Exposed leucines lie among charged side chains at this site on alkylmercury lyase from Actinomycetota. An antibody binding here has to cover greasy patches while offering partners to the neighbouring arginines and carboxylates, which are costly to pull away from water.

Target sequence: MNAPRRDPGVQILHVPDCPLVERLRLLLEECMAEIGTNERVDVLVGDYPSPTLLIDGIDVASGEPIRDGASCRLDLPTRTQILGALTGGREGRRARRAD

Starting antibody Fv: VH: QVQLQQSGAELVKPGASVKLSCKASGYTFTSGAMYWVKQRPGQGLEWIGEIFPRNGVTNFNEKFKSKATLTVDKSSSTAYMQLSSLTSEDSAVYYCTRPSDGIYWGQGTLVTVSA VL: DIQMTQSPASLSVSVGETVTITCRASENILDYLAWYQQKQGKSPQLLVYAADILADGVPSRFSGSGSGTQYSLKINSLQSEDFGSYYCQHFYDTPFTFGGGTKLEIK

The predicted pose of the binder on its target:
Amino acid sequence: MNAPRRDPGVQILHVPDCPLVERLRLLLEECMAEIGTNERVDVLVGDYPSPTLLIDGIDVASGEPIRDGASCRLDLPTRTQILGALTGGREGRRARRAD
Amino acid sequence: QVQLQQSGAELVKPGASVKLSCKASGYTFTSGAMYWVKQRPGQGLEWIGEIFPRNGVTNFNEKFKSKATLTVDKSSSTAYMQLSSLTSEDSAVYYCTRPSDGIYWGQGTLVTVSA
Amino acid sequence: DIQMTQSPASLSVSVGETVTITCRASENILDYLAWYQQKQGKSPQLLVYAADILADGVPSRFSGSGSGTQYSLKINSLQSEDFGSYYCQHFYDTPFTFGGGTKLEIK
């Protein structure tokens, strides 16, 4: 089983048949459209706290690296957290490209 | 098992301050936020704000931003809420809640502000 | 801030009846909504999350529904232990506001 990547990127992690994944996906898509980004969203199925949104390797809802183990989580990332994480990553990506 | 044990009832005078505590057990305290909620007698629930124990970051309902101060003590896995400049409008039951890994509520702390 | 408008504020009903409680959000909250039951003198307890998913241990006579800005909690065949207060809360963005509550009383 491959660990979630710490590279720049947007990842959704979930257990099989997680009922909350679509709700998270829809909010993420709304946020991405709002800021005008078309970043690819990778989806990983496995033994994760479900669902988890990682942006640049950080769990958006908690501000921490992902923790182990399948669990049902109700602390989904908020719109403000997602927008903040997407904007910070986008600015960082632009800065690295200037290098 | 997750438990949130809150401090006992408080009887205080107008103008004073009070500091309420919420001791957490059964999970990694620094994992996710702690919320605080107000319920006046016979009335509904109001979300006061949240604190992330790992880094102390807070977010508030603007109504409570000047009334409440949220802190944590990571070594004792305890969250605190201080209420300042108390008035009769602050008489309520105050709950701590944890939304991660389920939704868990403390038993509540009654604060009574009486001249 | 997102406002949650809950109705009715109170309801007087008999055991065995079917009850529907509604919450309207001032903007789309994408099903980021929970329902709670609070019995007198107790902390609120989760009934439904994500608008329509029953929490563990909650009887199947409870159900949640809705989408967008309109959400409902339904209690089929009301039991004596179901009397108390009910609240919705959204988790779309801070502040995570509650509906005004519904007091369910025995007729």

Nothing here has been measured: the structures and the effects on binding are all a model's predictions. Residues are numbered sequentially along each chain, not by an antibody scheme. Each mutant is made from, and compared with, the best design so far, called the incumbent.

## Mutant 1

Light-chain Tyr49, a framework residue, rests against target Leu74. What follows from changing Tyr49 to Asp?

Result: Predicted binding is much weaker, and the model finds no reliable pose. Aspartate is probably too short and polar to cover the leucine.

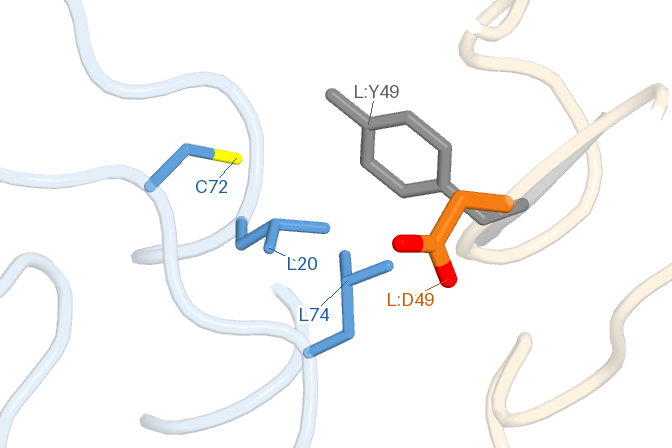
Light-chain Tyr49 to Asp, laid onto the incumbent's pose, with the old side chain gray, the new one orange and target Leu20, Cys72 and Leu74 blue. These views use one predicted model apiece and draw its polar contacts as dashes; a bond that most other predictions lack is treated as absent in the text.

## Mutant 2

Light-chain Tyr92, in CDR-L3, touches target Leu27 and Arg79, hydrogen-bonds to Glu30 and pairs backbones with Arg79. How does Tyr92 to Trp fare?

Result: It ranks far worse and cannot be placed with confidence. The larger ring, lacking tyrosine's hydroxyl, may fit poorly between these helical residues.

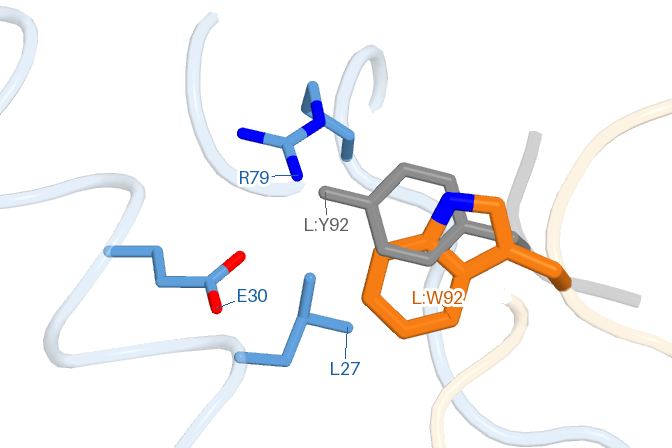
Light-chain Tyr92 to Trp, with target Leu27, Glu30 and Arg79.

## Mutant 3

What if light-chain Tyr49, over target Leu74, changes to Met?

Result: The mutation is predicted to be deleterious, and the pose is uncertain. The loss is smaller than with aspartate, perhaps because a longer side chain partly replaces the ring.

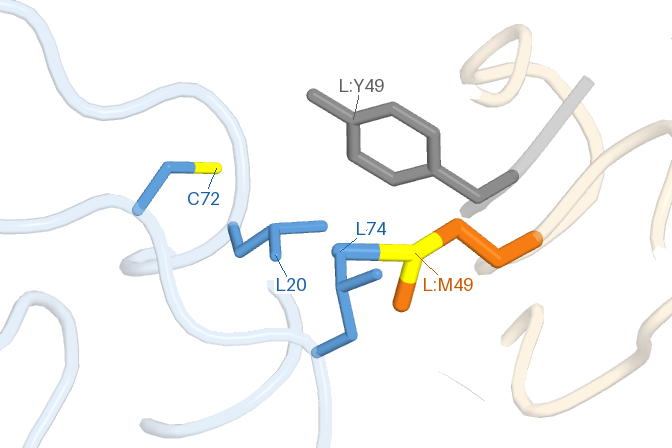
Light-chain Tyr49 to Met, with target Leu20, Cys72 and Leu74.

## Mutant 4

Heavy-chain Asp101, in CDR-H3, only grazes target Cys72, Arg73 and Leu74. What does Asp101 to Leu do?

Result: The mutant ranks far worse, with no dependable pose. Such faint contacts do not explain the loss.

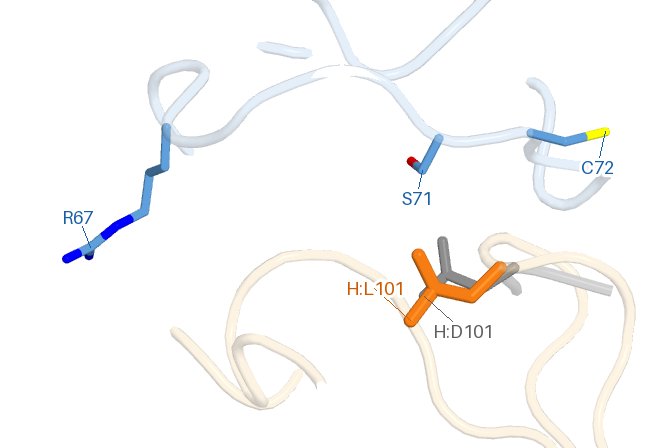
Heavy-chain Asp101 to Leu, with target Arg67, Ser71 and Cys72.

## Mutant 5

Light-chain Asp93, in CDR-L3, forms a salt bridge with target Arg79 and hydrogen-bonds to the backbone and side chain of Thr80. What comes of Asp93 to Lys?

Result: Predicted binding is much weaker, and no clear pose emerges. Lysine cannot accept hydrogen bonds and probably repels the arginine.

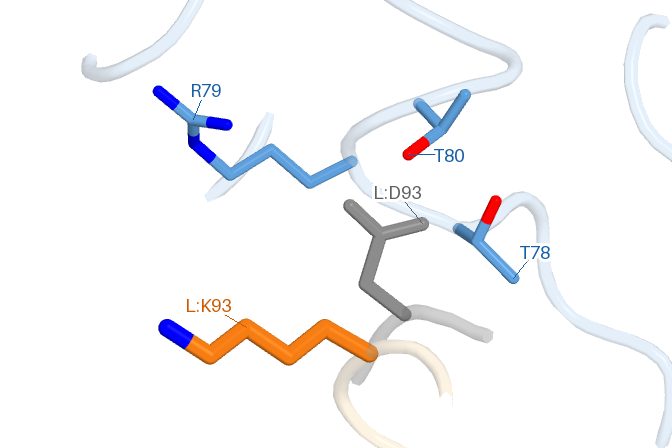
Light-chain Asp93 to Lys, with target Thr78, Arg79 and Thr80.

## Mutant 6

How about light-chain Asp93 to Tyr, offering target Arg79 and Thr80 an uncharged ring?

Result: This also ranks far worse, its placement unresolved. Losing the compact carboxylate thus seems costly even without charge reversal.

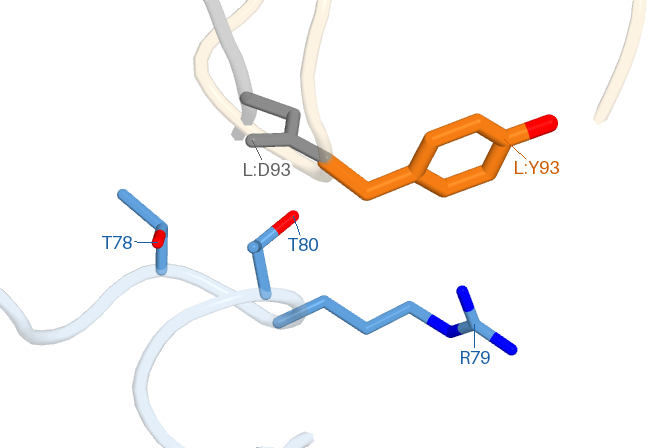
Light-chain Asp93 to Tyr, with target Thr78, Arg79 and Thr80.

## Mutant 7

Light-chain Tyr32 lies against target Arg23, Leu27 and Leu76, while light-chain Asp52 and Asp93 pair with target Arg23 and Arg79, respectively. What happens with Tyr32 to Met, Asp52 to Asn and Asp93 to Asn together?

Result: The set is predicted to be strongly deleterious and yields no trustworthy pose. Removing two salt bridges is a plausible cause, though no mutation is isolated.

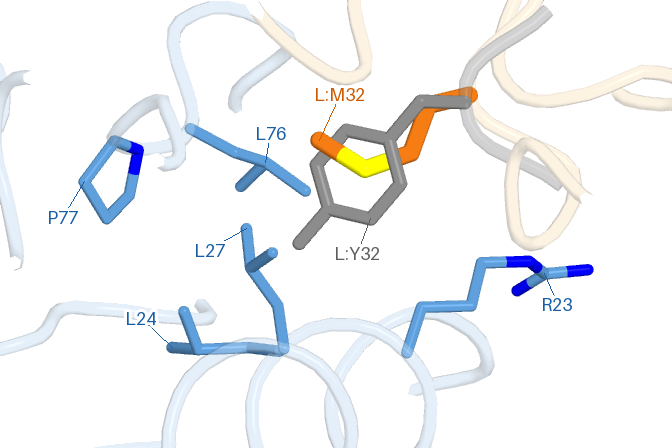
Light-chain Tyr32 to Met, with target Arg23, Leu27 and Leu76.

## Mutant 8

Light-chain Tyr32 and Tyr92 both touch target Leu27, and light-chain Asp52 pairs with target Arg23. How do Tyr32 to Ile, Asp52 to Tyr and Tyr92 to Arg fare?

Result: The mutant ranks worse, with an uncertain pose, so the starting design remains the incumbent. Lost aromatic cover and a lost salt bridge may both contribute.

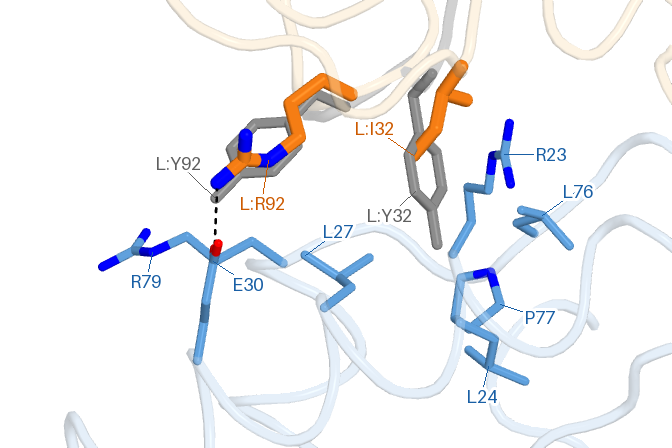
Light-chain Tyr92 to Arg and Tyr32 to Ile, with target Arg23, Leu27, Glu30 and Arg79.

## Mutant 9

Heavy-chain Phe52, in CDR-H2, just brushes target Ala61 and Gln81. What does Phe52 to Trp do?

Result: Predicted binding is much stronger, and this mutant becomes the incumbent. The tryptophan settles against target Ala61, Ser62 and Asp75. New hydrogen bonds join the heavy-chain Ala33 backbone to target Asp75, and heavy-chain Asn55 to the target Ser62 backbone. The larger ring likely fills a gap, outweighing the new proximity of two positive charges, heavy-chain Arg54 and target Arg67.

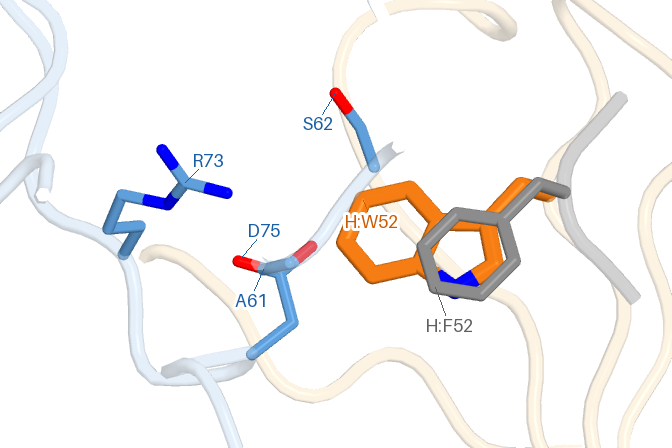
Heavy-chain Phe52 to Trp, the old binder laid onto the new pose, with target Ala61, Ser62, Arg73 and Asp75.

## Mutant 10

Light-chain Tyr92 still meets target Leu27, Glu30 and Arg79. What follows from Tyr92 to Gly?

Result: It ranks far worse. Glycine scarcely reaches target Thr78 and Arg79, and heavy-chain Pro99 loses its backbone hydrogen bond with target Asp75. Since tryptophan also fares badly, tyrosine's particular shape seems to matter.

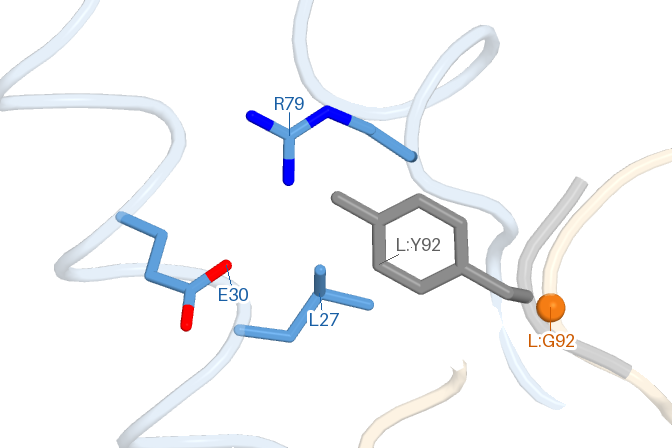
Light-chain Tyr92 to Gly, with target Leu27, Glu30 and Arg79.

## Mutant 11

Heavy-chain Ser31 grazes target Arg67, light-chain Tyr49 covers target Leu20 and Leu74, and light-chain Phe96 touches target Thr78. What comes of Ser31 to Asn, Tyr49 to Lys and Phe96 to Leu?

Result: The combination is predicted to be beneficial, and all three mutations enter the incumbent. The asparagine hydrogen-bonds to target Arg67, the lysine keeps contact with Leu74, and the new leucine hardly reaches Thr78. Heavy-chain Trp52 gains a hydrogen bond to the target Ala61 backbone, while light-chain Asp31 loses its salt bridge with target Arg23. The new hydrogen bonds may outweigh the losses, but no single mutation can be credited.

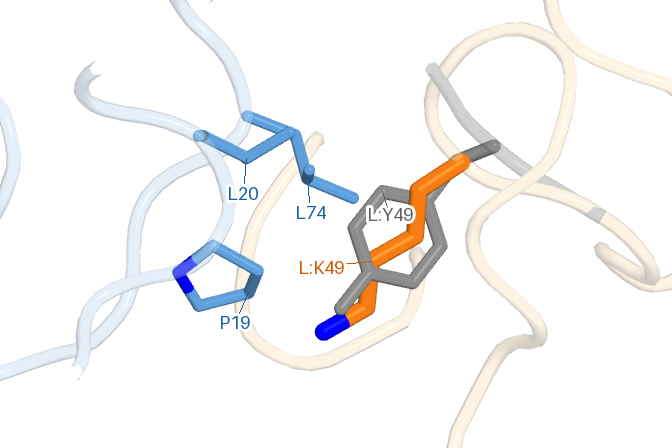
Light-chain Tyr49 to Lys, with target Pro19, Leu20 and Leu74.

## Mutant 12

Heavy-chain Pro99 pairs backbones with target Leu74 and Asp75. Light-chain Leu30 touches target Leu27 and Glu30, and light-chain Ile53 touches target Pro19. How do Pro99 to Ile, Leu30 to Ile and Ile53 to Leu fare?

Result: Predicted binding is far weaker. All three new residues touch the target, but the backbone hydrogen bonds at heavy-chain position 99 disappear. Proline may hold CDR-H3 in the shape they require.

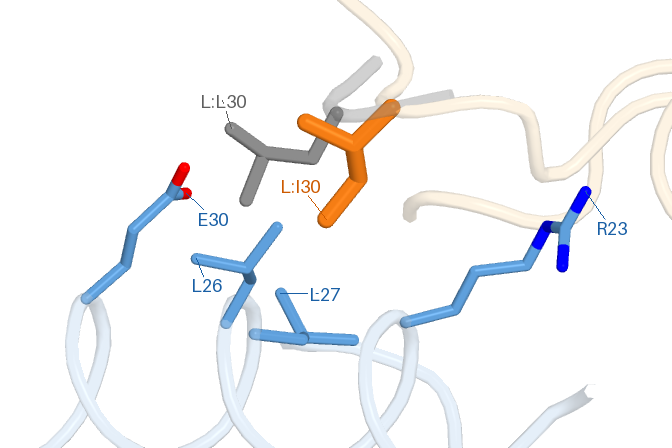
Light-chain Leu30 to Ile, with target Arg23, Leu26, Leu27 and Glu30.

## Mutant 13

Heavy-chain Gly32 skims target Arg67 and Asp75, while heavy-chain Pro99 and Ile103 both meet target Leu74. What happens with Gly32 to Ser, Pro99 to Glu and Ile103 to Tyr?

Result: The mutant ranks far worse and has no reliable pose. An acid near target Asp75 is one possible cause, altered loop shape another.

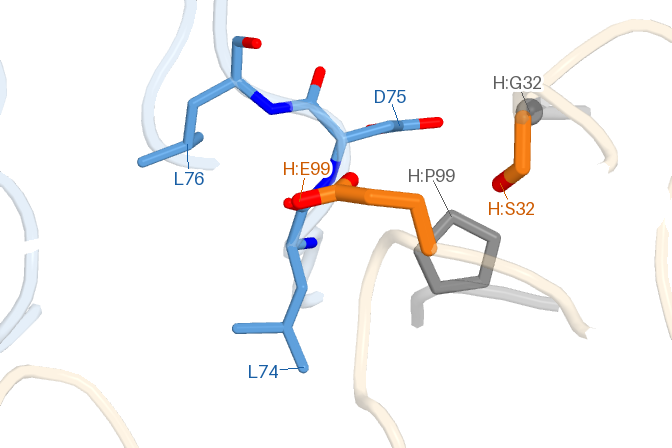
Heavy-chain Pro99 to Glu and Gly32 to Ser, laid onto the incumbent's pose, with target Leu74, Asp75 and Leu76.

## Mutant 14

Heavy-chain Ser100 hydrogen-bonds to the target Cys72 backbone, light-chain Asp31 touches target Arg23, and light-chain Asp93 holds target Arg79 and Thr80. What do Ser100 to Ala, Asp31 to Trp and Asp93 to Tyr do?

Result: Together they are predicted to be strongly deleterious. The pose shifts, and the new residues merely lean on target Asp75, Arg23 and Arg79, respectively. Lost polar bonds probably matter, consistent with mutant 6.

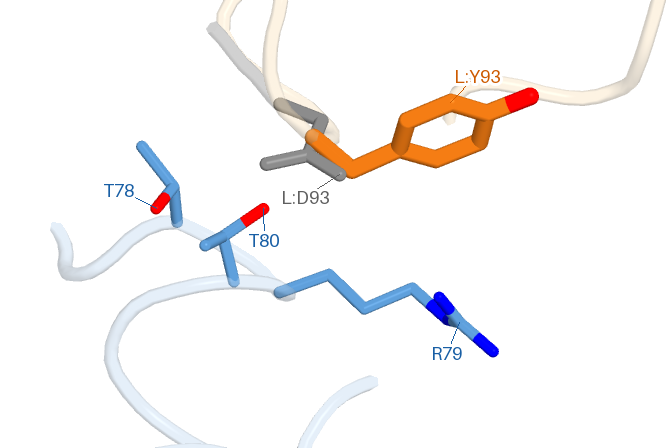
Light-chain Asp93 to Tyr, with target Thr78, Arg79 and Thr80.

## Mutant 15

Heavy-chain Gly32 and Tyr35 both graze target Asp75, and light-chain Phe91 brushes target Leu76 and Thr78. What follows from Gly32 to Asp, Tyr35 to Lys and Phe91 to Tyr?

Result: Predicted binding is weaker. The new tyrosine reaches target Leu74, but the lysine finds no steady partner and the aspartate sits near target Asp75. Repulsion may explain why target Asp75 loses its hydrogen bonds with heavy-chain Ala33 and Pro99.

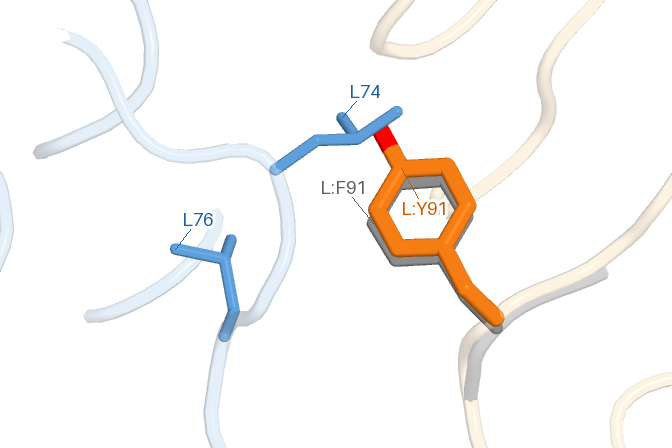
Light-chain Phe91 to Tyr, with target Leu74 and Leu76.

## Mutant 16

Heavy-chain Tyr35 and light-chain Phe91 touch the target only lightly, whereas heavy-chain Ser100 hydrogen-bonds to target Cys72. How do Tyr35 to His, Ser100 to Tyr and Phe91 to Ile fare?

Result: The trio ranks far worse, with no convincing placement. A bulky ring replacing serine might crowd the target loop, but the cause is unresolved.

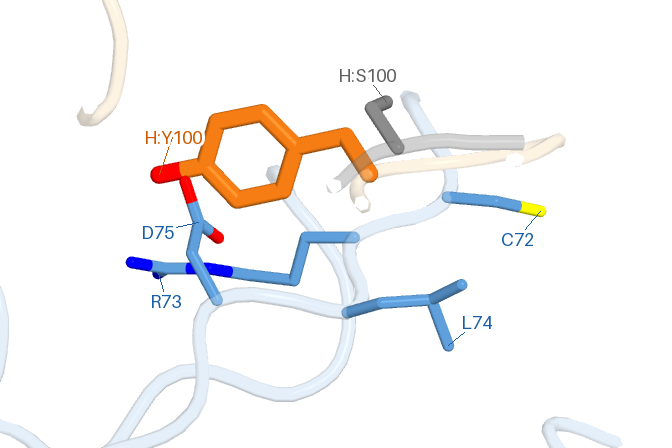
Heavy-chain Ser100 to Tyr, laid onto the incumbent's pose, with target Cys72, Arg73, Leu74 and Asp75.

## Mutant 17

The backbones of heavy-chain Ala33 and light-chain Ala50 hydrogen-bond to target Asp75 and Arg23, respectively, and light-chain Asp93 holds target Arg79 and Thr80. What comes of Ala33 to Val, Ala50 to Gln and Asp93 to Val?

Result: Predicted binding is weaker, and the pose moves. Glutamine keeps the backbone bond and touches target Leu20, but the valines make none of their predecessors' polar contacts, which likely accounts for the decline.

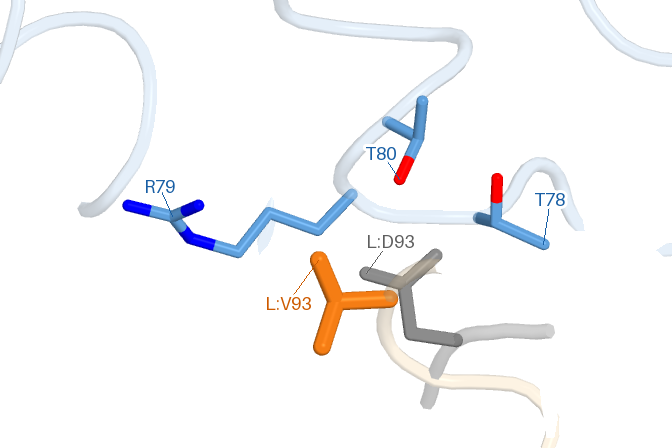
Light-chain Asp93 to Val, with target Thr78, Arg79 and Thr80.

## Mutant 18

Light-chain Asp31, in CDR-L1, rests against target Arg23. What does Asp31 to Gly do?

Result: The mutation is predicted to be neutral, and the incumbent stays. Glycine hydrogen-bonds to target Arg23 through its backbone. With the salt bridge already gone, the aspartate side chain probably adds little.

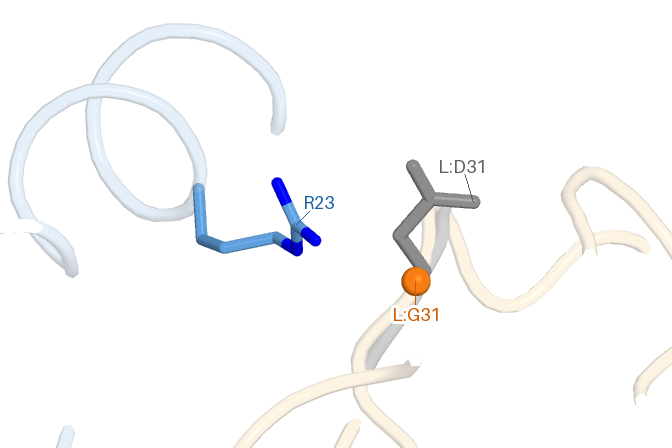
Light-chain Asp31 to Gly, with target Arg23.

## What the predictions favor

The best design is mutant 11, which ranks far better than the start and has a confidently modelled interface. It carries heavy-chain Ser31 to Asn and Phe52 to Trp, plus light-chain Tyr49 to Lys and Phe96 to Leu.

Final sequence: VH: QVQLQQSGAELVKPGASVKLSCKASGYTFTNGAMYWVKQRPGQGLEWIGEIWPRNGVTNFNEKFKSKATLTVDKSSSTAYMQLSSLTSEDSAVYYCTRPSDGIYWGQGTLVTVSA VL: DIQMTQSPASLSVSVGETVTITCRASENILDYLAWYQQKQGKSPQLLVKAADILADGVPSRFSGSGSGTQYSLKINSLQSEDFGSYYCQHFYDTPLTFGGGTKLEIK

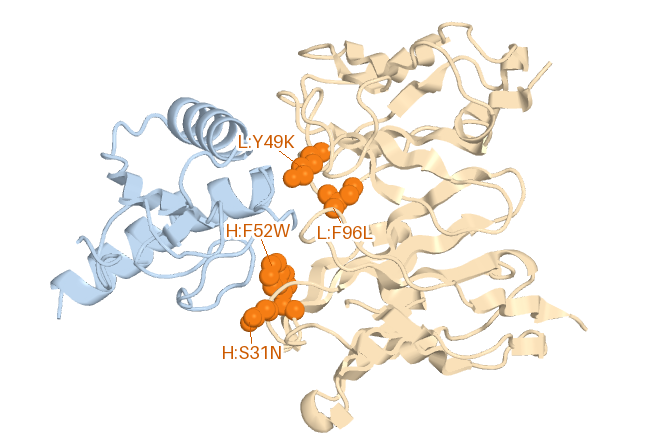
The final complex, with the target pale blue, the binder pale orange and side chains that differ from the start as orange spheres.

Against the target's helices, the predictions favor light-chain Tyr92 over target Leu27 and a compact acid, light-chain Asp93, at target Arg79 and Thr80. Light-chain Tyr32 and Asp52 engage target Arg23, though neither is tested alone. Against the target's loops, the clearest gain comes from the large ring of heavy-chain Trp52. Grouped mutations also suggest keeping heavy-chain Asn31, Ala33, Pro99 and Ser100 for their hydrogen bonds to target Arg67, Cys72, Leu74 and Asp75.

The predictions disfavor positive charge beside target Arg79, Asp or Met at light-chain position 49 and, less certainly, new acids near target Asp75. Sparse contact alone is a poor guide to what can change: heavy-chain position 52 gains from a larger side chain, while heavy-chain Asp101 is better kept than replaced with leucine.